# Fitting a nanobody to an archaeal ArsR regulator

The surface that our nanobody covered was mostly one helix, with arginines along its length and a methionine, a glutamate, an isoleucine and a histidine toward its far end, next to a pair of strands. It belonged to an ArsR family transcriptional regulator from a Candidatus Bathyarchaeota archaeon.

Here is the target, possibly one domain of the full protein: MVEVDKRMITSKIVDLLERKGPQSLENIHKALKKEIGELSRNELNRALMRMEIHGLVRVYRIPRGKHRVELA

And here is the starting nanobody: QVQLQESGGGLVQAGGSLRLSCAASGRTFGINGTGWFRQAPGTEREFVAAINWRRGITYYADSVKGRFTISIDKAKNTVYLQMNSLKPEDTAVYYCAAFVRDSSGRAQDYWGQGTQVTVSS

Backbone model:
Amino acid sequence: MVEVDKRMITSKIVDLLERKGPQSLENIHKALKKEIGELSRNELNRALMRMEIHGLVRVYRIPRGKHRVELA
Amino acid sequence: QVQLQESGGGLVQAGGSLRLSCAASGRTFGINGTGWFRQAPGTEREFVAAINWRRGITYYADSVKGRFTISIDKAKNTVYLQMNSLKPEDTAVYYCAAFVRDSSGRAQDYWGQGTQVTVSS
């Protein structure tokens, strides 16, 4: 199968958050792996970081060093 | 346009510390965040740390959490990476990246030329 580019990852994160509202980082990772197969935690973290830095999502810290993500 | 210049790399013994700096110049008011990436020979460039300049939120790769600290000095347009408890596996070329939104609103990434960090056992 084809390689996944950064724009596809970004658009799928937006689609997921539009459909389901705020999600934990873990739930985003699980859902995206189902849609696009191989997606490492590092690749997801990088995409979310860039999206947060550019103001597309907000990221909130929750207990035990975990994070919750929502559309900005 | 943004230009990035890394400094602070070098040779250090395992267990030691090193501080990297990355000075940004040019249209720096457009910088939304900066980060550090690293690449060892024969591997892909891997994420290390990043900081959102507006919100101060920081991001770290699991392999460096607790040992590395990213910070910024906005007055100097400079991002720092404090690296403590260094291990041989931290040996790599470290690249600074700036995450910028240009005047048309497009996201653009700018990269420095890299600085070598070598951790000897």
């Amino acid at each position: 199968m084809v390689e996944v580019d950064k724009r596809m990852i970004t658009s799928k994160i937006v689609d997921l958050l539009e459909r389901k509202g705020p999600q934990s980082l873990e739930n985003i990772h699980k859902a995206l792996k189902k849609e696009i197969g191989e997606l490492s935690r590092n690749e997801l973290n990088r995409a979310l970081m860039r999206m947060e830095i550019h103001g597309l999502v907000r990221v909130y810290r929750i207990p035990r060093g975990k994070h919750r993500v929502e559309l900005a | 346009q943004v230009q990035l210049q890394e400094s602070g790399g070098g040779l250090v013994q395992a267990g030691g510390s090193l501080r990297l700096s990355c000075a940004a110049s040019g249209r720096t008011f457009g910088i939304n965040g900066t980060g550090w990436f690293r690449q060892a020979p024969g591997t892909e460039r891997e994420f290390v740390a990043a900081i959102n300049w507006r919100r101060g939120i920081t991001y770290y790769a699991d392999s460096v959490k607790g040992r590395f600290t990213i910070s910024i000095d906005k007055a100097k347009n400079t991002v720092y990476l404090q690296m403590n408890s260094l291990k041989p596996e931290d040996t790599a070329v470290y690249y600074c990246a700036a995450f910028v939104r240009d005047s048309s609103g497009r996201a653009q990434d700018y990269w420095g030329q890299g600085t070598q960090v070598t951790v000897s056992s």

I'll number residues sequentially along each chain, rather than by an antibody scheme. Every structure and binding effect here was computed, not measured.

## 1. N32G

We began in CDR1 with N32G, which was computed to be about neutral. The binder's Asn32 had rested against target Ile53 and hydrogen-bonded to His54, whereas glycine only grazed Ile53. Apparently those contacts were worth little on balance. The starting sequence remained the running best.

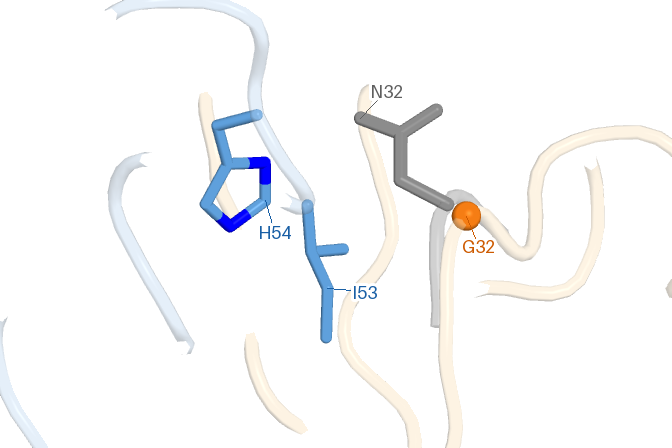
N32G beside target Ile53 and His54, with the old side chain in gray, the new in orange and target residues in blue. In every panel, a dashed line is a polar contact in that particular model; the description keeps to bonds found in a majority of the models.

## 2. N32R+A50G

The next design, N32R+A50G, was computed to be favorable and became the running best. Arg32 only brushed target Ile53 and His54, and Gly50, in CDR2, gave up alanine's packing against Met49. The gains came elsewhere: the binder's framework Phe47 reached target Asn42 and Asn45, and its Tyr59 met target His67. Perhaps removing a methyl group let the surfaces settle together, though neither mutation was tested alone.

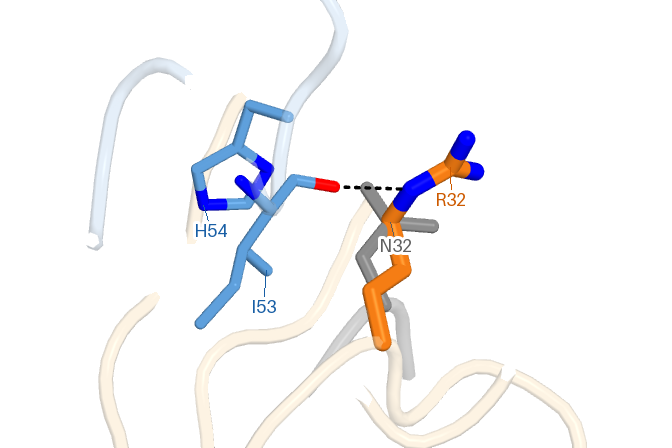
N32R near target Ile53 and His54.

## 3. R55F+R101N

For R55F+R101N, the computed effect was strongly unfavorable. Arg55, in CDR2, had formed a salt bridge with target Glu52, which the uncharged phenylalanine scarcely reached. In CDR3, Asn101 still hydrogen-bonded to target His54, where arginine had bonded to the backbone. Contacts with target Asn45 and His67 also disappeared. The lost charge pair is a plausible cause, but the mutations can't be separated.

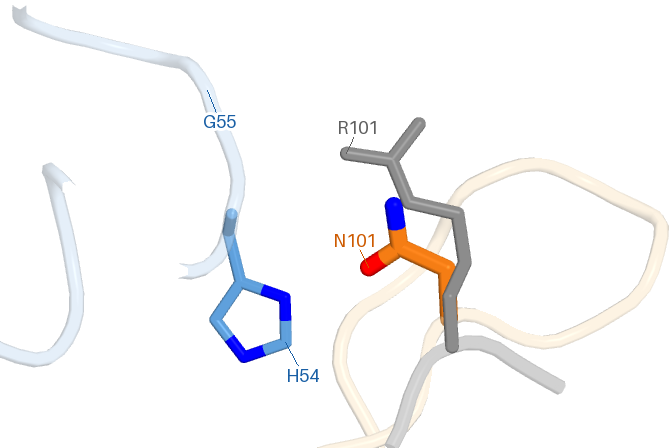
R101N with target His54 and Gly55.

## 4. V100M+A107P

Two CDR3 mutations, V100M+A107P, came out favorable in the computation, and both were carried forward. The contacts explain little here. Met100 stayed at the fringe of target His54, and Pro107 leaned on that histidine as alanine had. The one addition was packing between the binder's Arg32 and the same histidine. Proline restricts the backbone, so it may have steadied the loop.

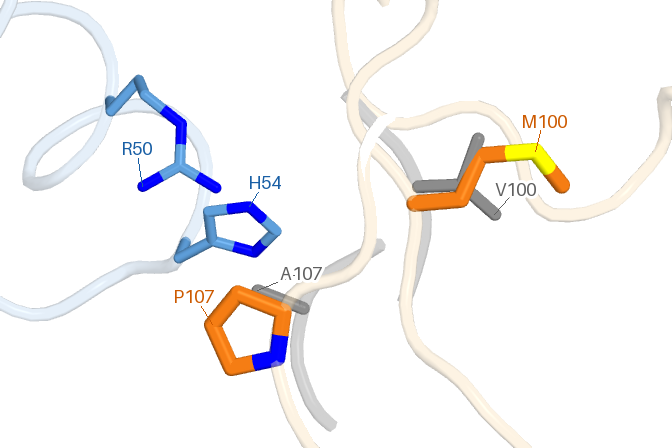
A107P and V100M alongside target Arg50 and His54.

## 5. G50D+F99W

G50D+F99W was computed to be highly unfavorable. The nanobody could not be placed reliably on the target, so I have no new contacts to describe. In the running best, Gly50 lay near target Met49, while Phe99 of CDR3 covered Met49, Arg50 and Ile53. A carboxylate beside that greasy patch, a bulkier ring upon it, or both might have disrupted the fit.

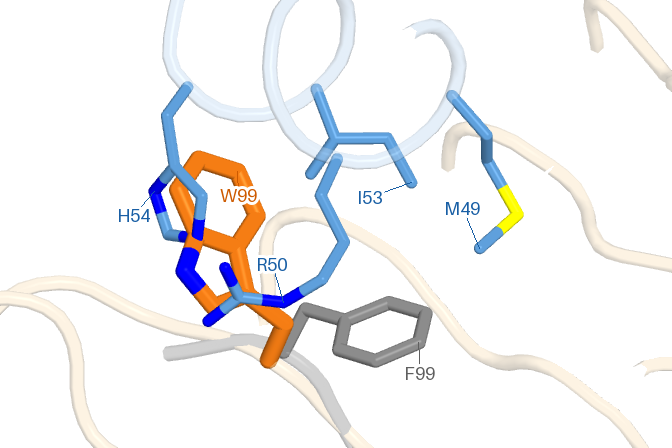
F99W laid onto the earlier design's pose, with target Met49, Arg50, Ile53 and His54.

## 6. G50T

On its own, G50T was strongly unfavorable in the calculation. Threonine made more local contact than glycine, pressing against target Met49 and Ile53. But the binder's Tyr59 traded its hold on target Glu52 for Asn45, and its Phe47 lost packing against Asn42. I read this as a branched side chain wedging into a tight space and disturbing its neighbors. A residue can gain contacts while the interface as a whole suffers.

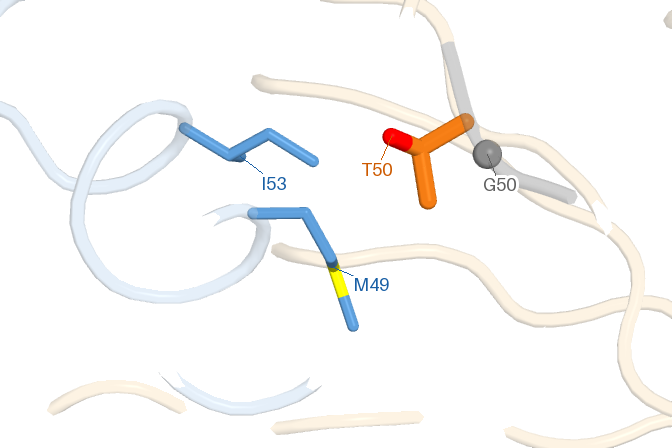
G50T next to target Met49 and Ile53.

## 7. I51T+F99M

The computation judged I51T+F99M unfavorable. Position 51, in CDR2, was marginal to the interface with either residue. Met99 kept phenylalanine's contacts with target Met49 and Ile53 but let go of Arg50, and the binder's Phe47 slipped off target Asn45. A flexible chain may cover this patch less well than a flat ring, although Thr51 could also have unsettled its own loop.

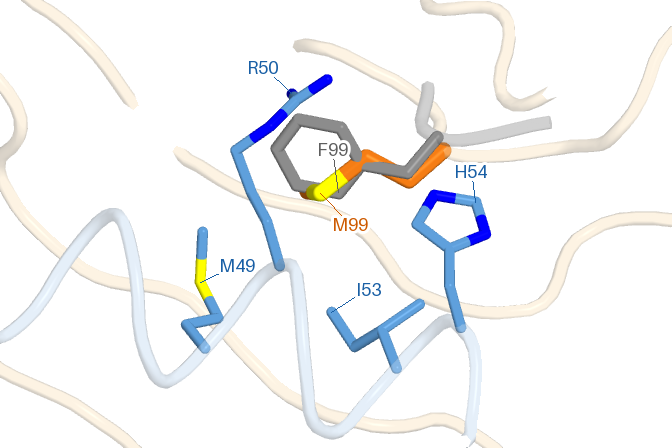
F99M among target Met49, Arg50, Ile53 and His54.

## 8. Y59F

Y59F, which removed a single hydroxyl from CDR2, was computed to be favorable and gave us a new running best. The hydrogen bond to target Glu52 was gone, yet the ring still lay against Met49, Glu52 and His67 and now reached Leu48 and Val59 too. Target Glu52, meanwhile, gained a backbone hydrogen bond with the binder's Asn52 and packing from its Arg55. Without the hydroxyl, the ring was probably freer to settle among the nonpolar side chains between helix and strand.

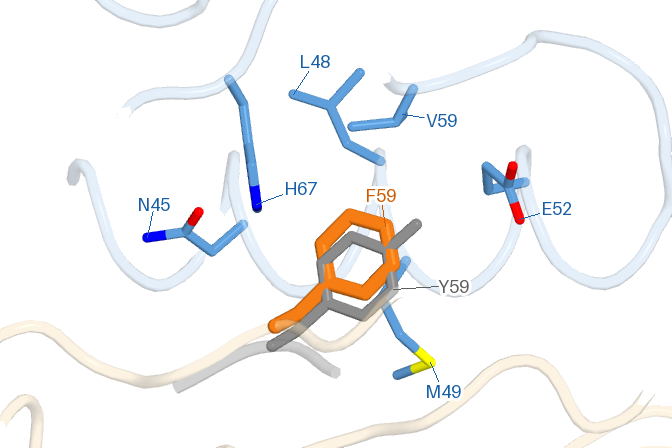
Y59F with target Leu48, Met49, Glu52, Val59 and His67.

## 9. F59Y+P107E

With F59Y+P107E, the prediction was unfavorable. Tyrosine recovered its hydrogen bond to target Glu52 and surrendered Leu48 and Val59, undoing the previous gain. Glu107 kept proline's contact with target His54 and added a salt bridge to Arg50. Whatever that bridge offered, it seemingly did not make up for restoring the hydroxyl and removing the proline.

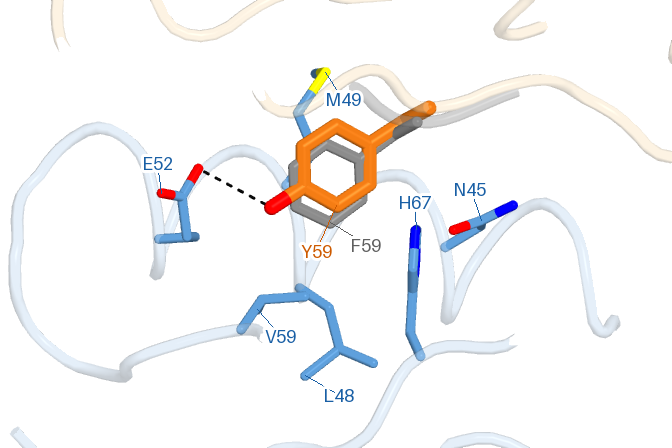
F59Y amid target Leu48, Met49, Glu52, Val59 and His67.

## 10. F59W+F99N

F59W+F99N had a large unfavorable computed effect. Trp59 touched the same target residues as phenylalanine had. Asn99 stayed on target Ile53 and found a hydrogen bond to His54 but abandoned Met49, and the binder's Arg101 lost its bond to the His54 backbone. I suspect that a small polar residue left the methionine poorly covered, though crowding by tryptophan may have contributed.

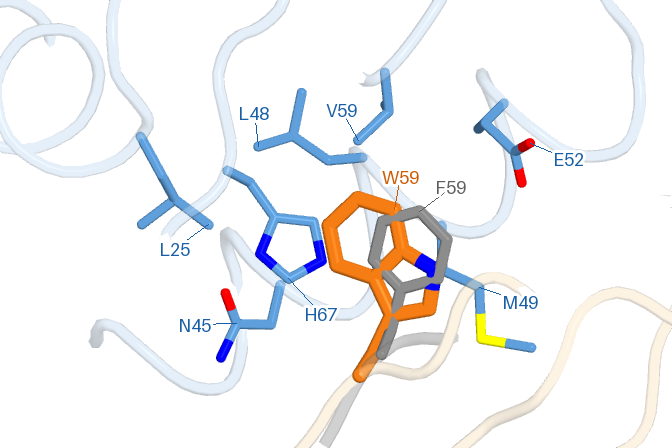
F59W surrounded by target Leu25, Leu48, Met49, Glu52, Val59 and His67.

## 11. F99Y+P107R

Next came F99Y+P107R, computed to be very unfavorable. No dependable arrangement of the complex emerged, so we can reason only from the old contacts. Phe99 had sat on target Met49 and Ile53, where a hydroxyl might lack a partner. Pro107 had sat on target His54, and an arginine there might be repelled by the target's nearby Arg50.

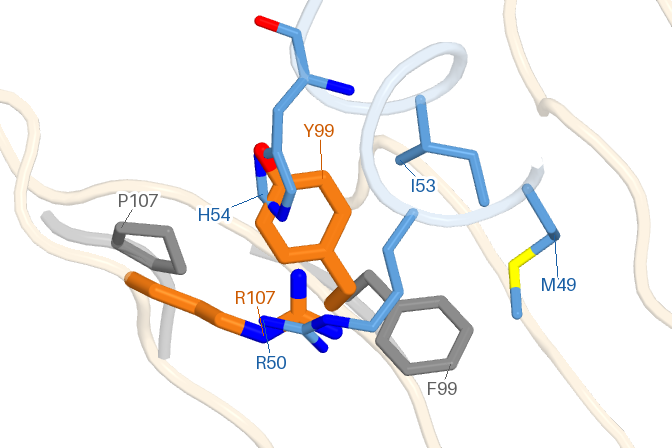
F99Y and P107R laid onto the earlier design's pose, with target Met49, Arg50, Ile53 and His54.

## 12. T34W+F59I

T34W+F59I was calculated to be unfavorable. In CDR1, tryptophan merely skimmed target Ile53, as threonine had. Ile59 held target Leu48, Met49 and Val59 and picked up Asn45, but lost Glu52 and His67. The binder's Phe99 also came away from target Met49. Being hydrophobic may not suffice at position 59, where a ring seemed to span the site better, although Trp34 may share the blame.

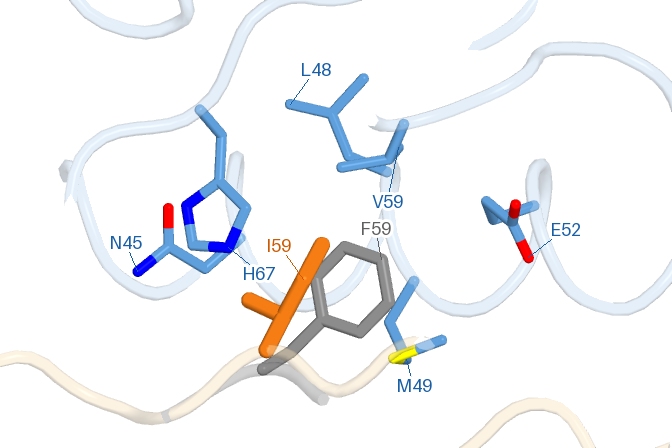
F59I with target Asn45, Leu48, Met49, Glu52, Val59 and His67.

## 13. R32I+R55I

Exchanging two arginines, R32I+R55I, proved strongly unfavorable in the computation. Arg32 had hydrogen-bonded to the backbone of target Ile53 and rested on His54, while Arg55 had paired with target Glu52 and bonded to the Val59 backbone. Isoleucine side chains can form none of those bonds, and the nanobody adopted a different pose, with Ile32 on target Glu52 and Ile53, and Ile55 against Val59, Tyr60, Arg61 and His67. The polar contacts had probably helped to orient it.

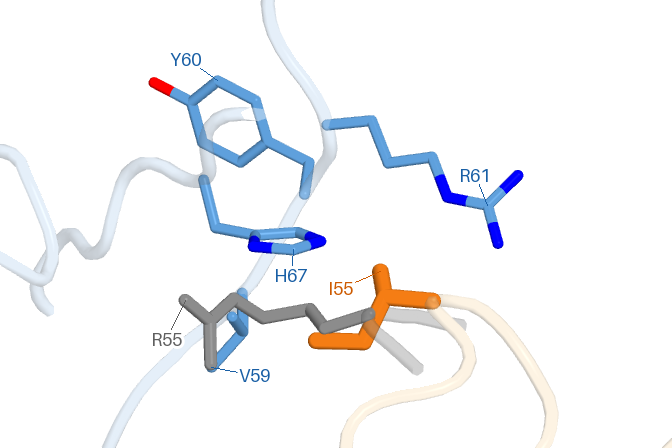
R55I with target Val59, Tyr60, Arg61 and His67, the old binder laid onto the new pose.

## 14. F59Y+F99L

The computed outcome of F59Y+F99L was also highly unfavorable. Tyr59 again exchanged target Leu48 and Val59 for a hydrogen bond to Glu52, and the binder's Arg55 lost its bond to the Val59 backbone. Leu99 contacted target Arg50 and Ile53 but missed Met49. The drop exceeded that of F59Y+P107E, which suggests that leucine carried a cost of its own.

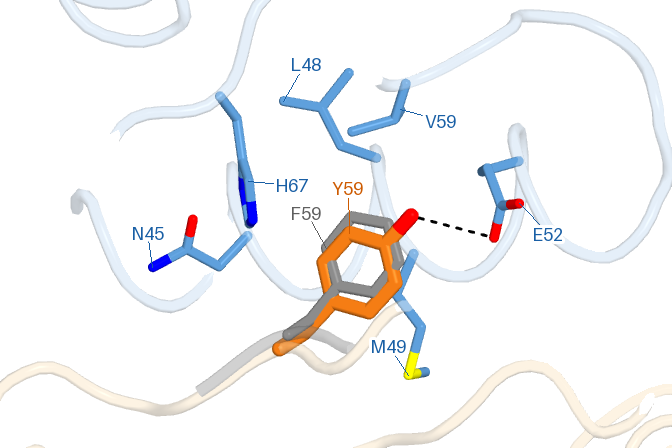
F59Y shown against target Leu48, Met49, Glu52, Val59 and His67.

## 15. T34E+D109N

T34E+D109N was computed to be unfavorable by a wide margin. Asp109, in CDR3, had formed a salt bridge with target Arg50, and Thr34 had lightly touched Ile53. Neither replacement kept any consistent contact with the target. Asparagine has nearly the shape of aspartate without the charge, so the missing salt bridge is a likely explanation, though Glu34 could have done separate harm.

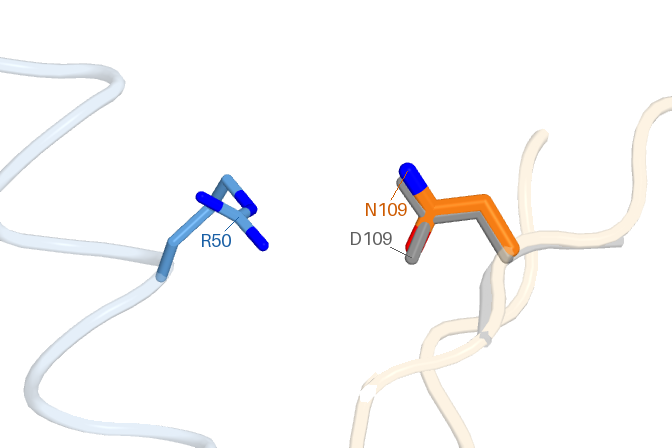
D109N and target Arg50.

## 16. R32E+P107L

R32E+P107L made essentially no computed difference, and the running best stayed in place. Glu32 lost arginine's backbone hydrogen bond to target Ile53 and its contact with His54. Leu107 extended beyond proline's reach, lying against target Arg50, Ile53 and His54 and hydrogen-bonding to Arg50 through its own backbone. A loss and a gain may have cancelled, or both may have been small.

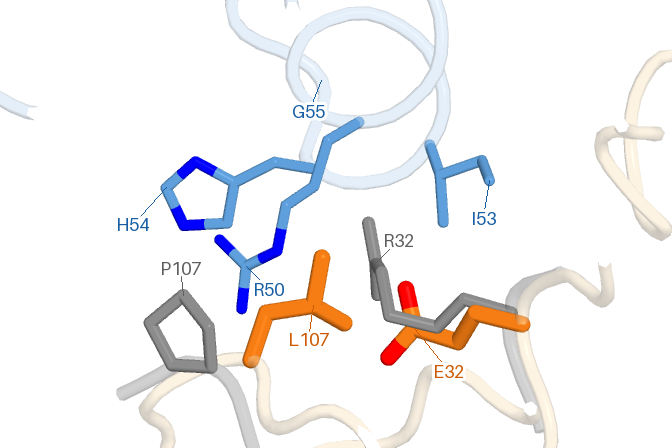
P107L and R32E near target Arg50, Ile53, His54 and Gly55.

## What this target wants from a binder

The best design overall was the eighth, carrying N32R+A50G+Y59F+V100M+A107P. It was computed to be far more favorable than the start, with a confidently modelled interface.

Here is its sequence: QVQLQESGGGLVQAGGSLRLSCAASGRTFGIRGTGWFRQAPGTEREFVAGINWRRGITFYADSVKGRFTISIDKAKNTVYLQMNSLKPEDTAVYYCAAFMRDSSGRPQDYWGQGTQVTVSS

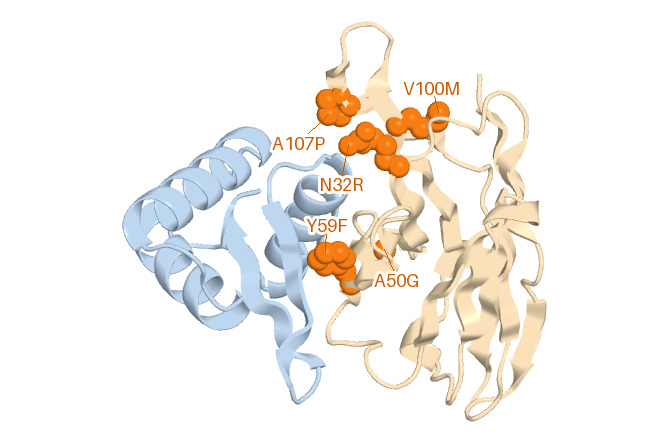
The whole final complex, with the target pale blue, the binder pale orange and side chains that differ from the start as orange spheres.

So what should you take away? The predictions favored a hydrophobic center built around target Met49, with the binder's Phe59 reaching Leu48 and Val59 on one side and its Phe99 covering Ile53 on the other. Phenylalanine beat tyrosine at 59 in a direct comparison. Every design that replaced Phe99 fared worse, though each carried a second mutation. Nearby, binder position 50 was best kept small, and framework Phe37 and Phe47 lay along the target helix.

Around that center, the predictions favored complementary charges: binder Arg55 against target Glu52, and binder Asp109 against target Arg50, again on the evidence of paired mutations. Binder positions 32 and 107, near target His54, seemed more forgiving, since arginine with proline and glutamate with leucine did about equally well.

They argued against bulk at 50, a hydroxyl at 59, giving up either phenyl ring at 59 or 99, and neutralizing either of those salt bridges. On this surface, a new hydrogen bond or charge pair did not rescue designs that lost the central packing.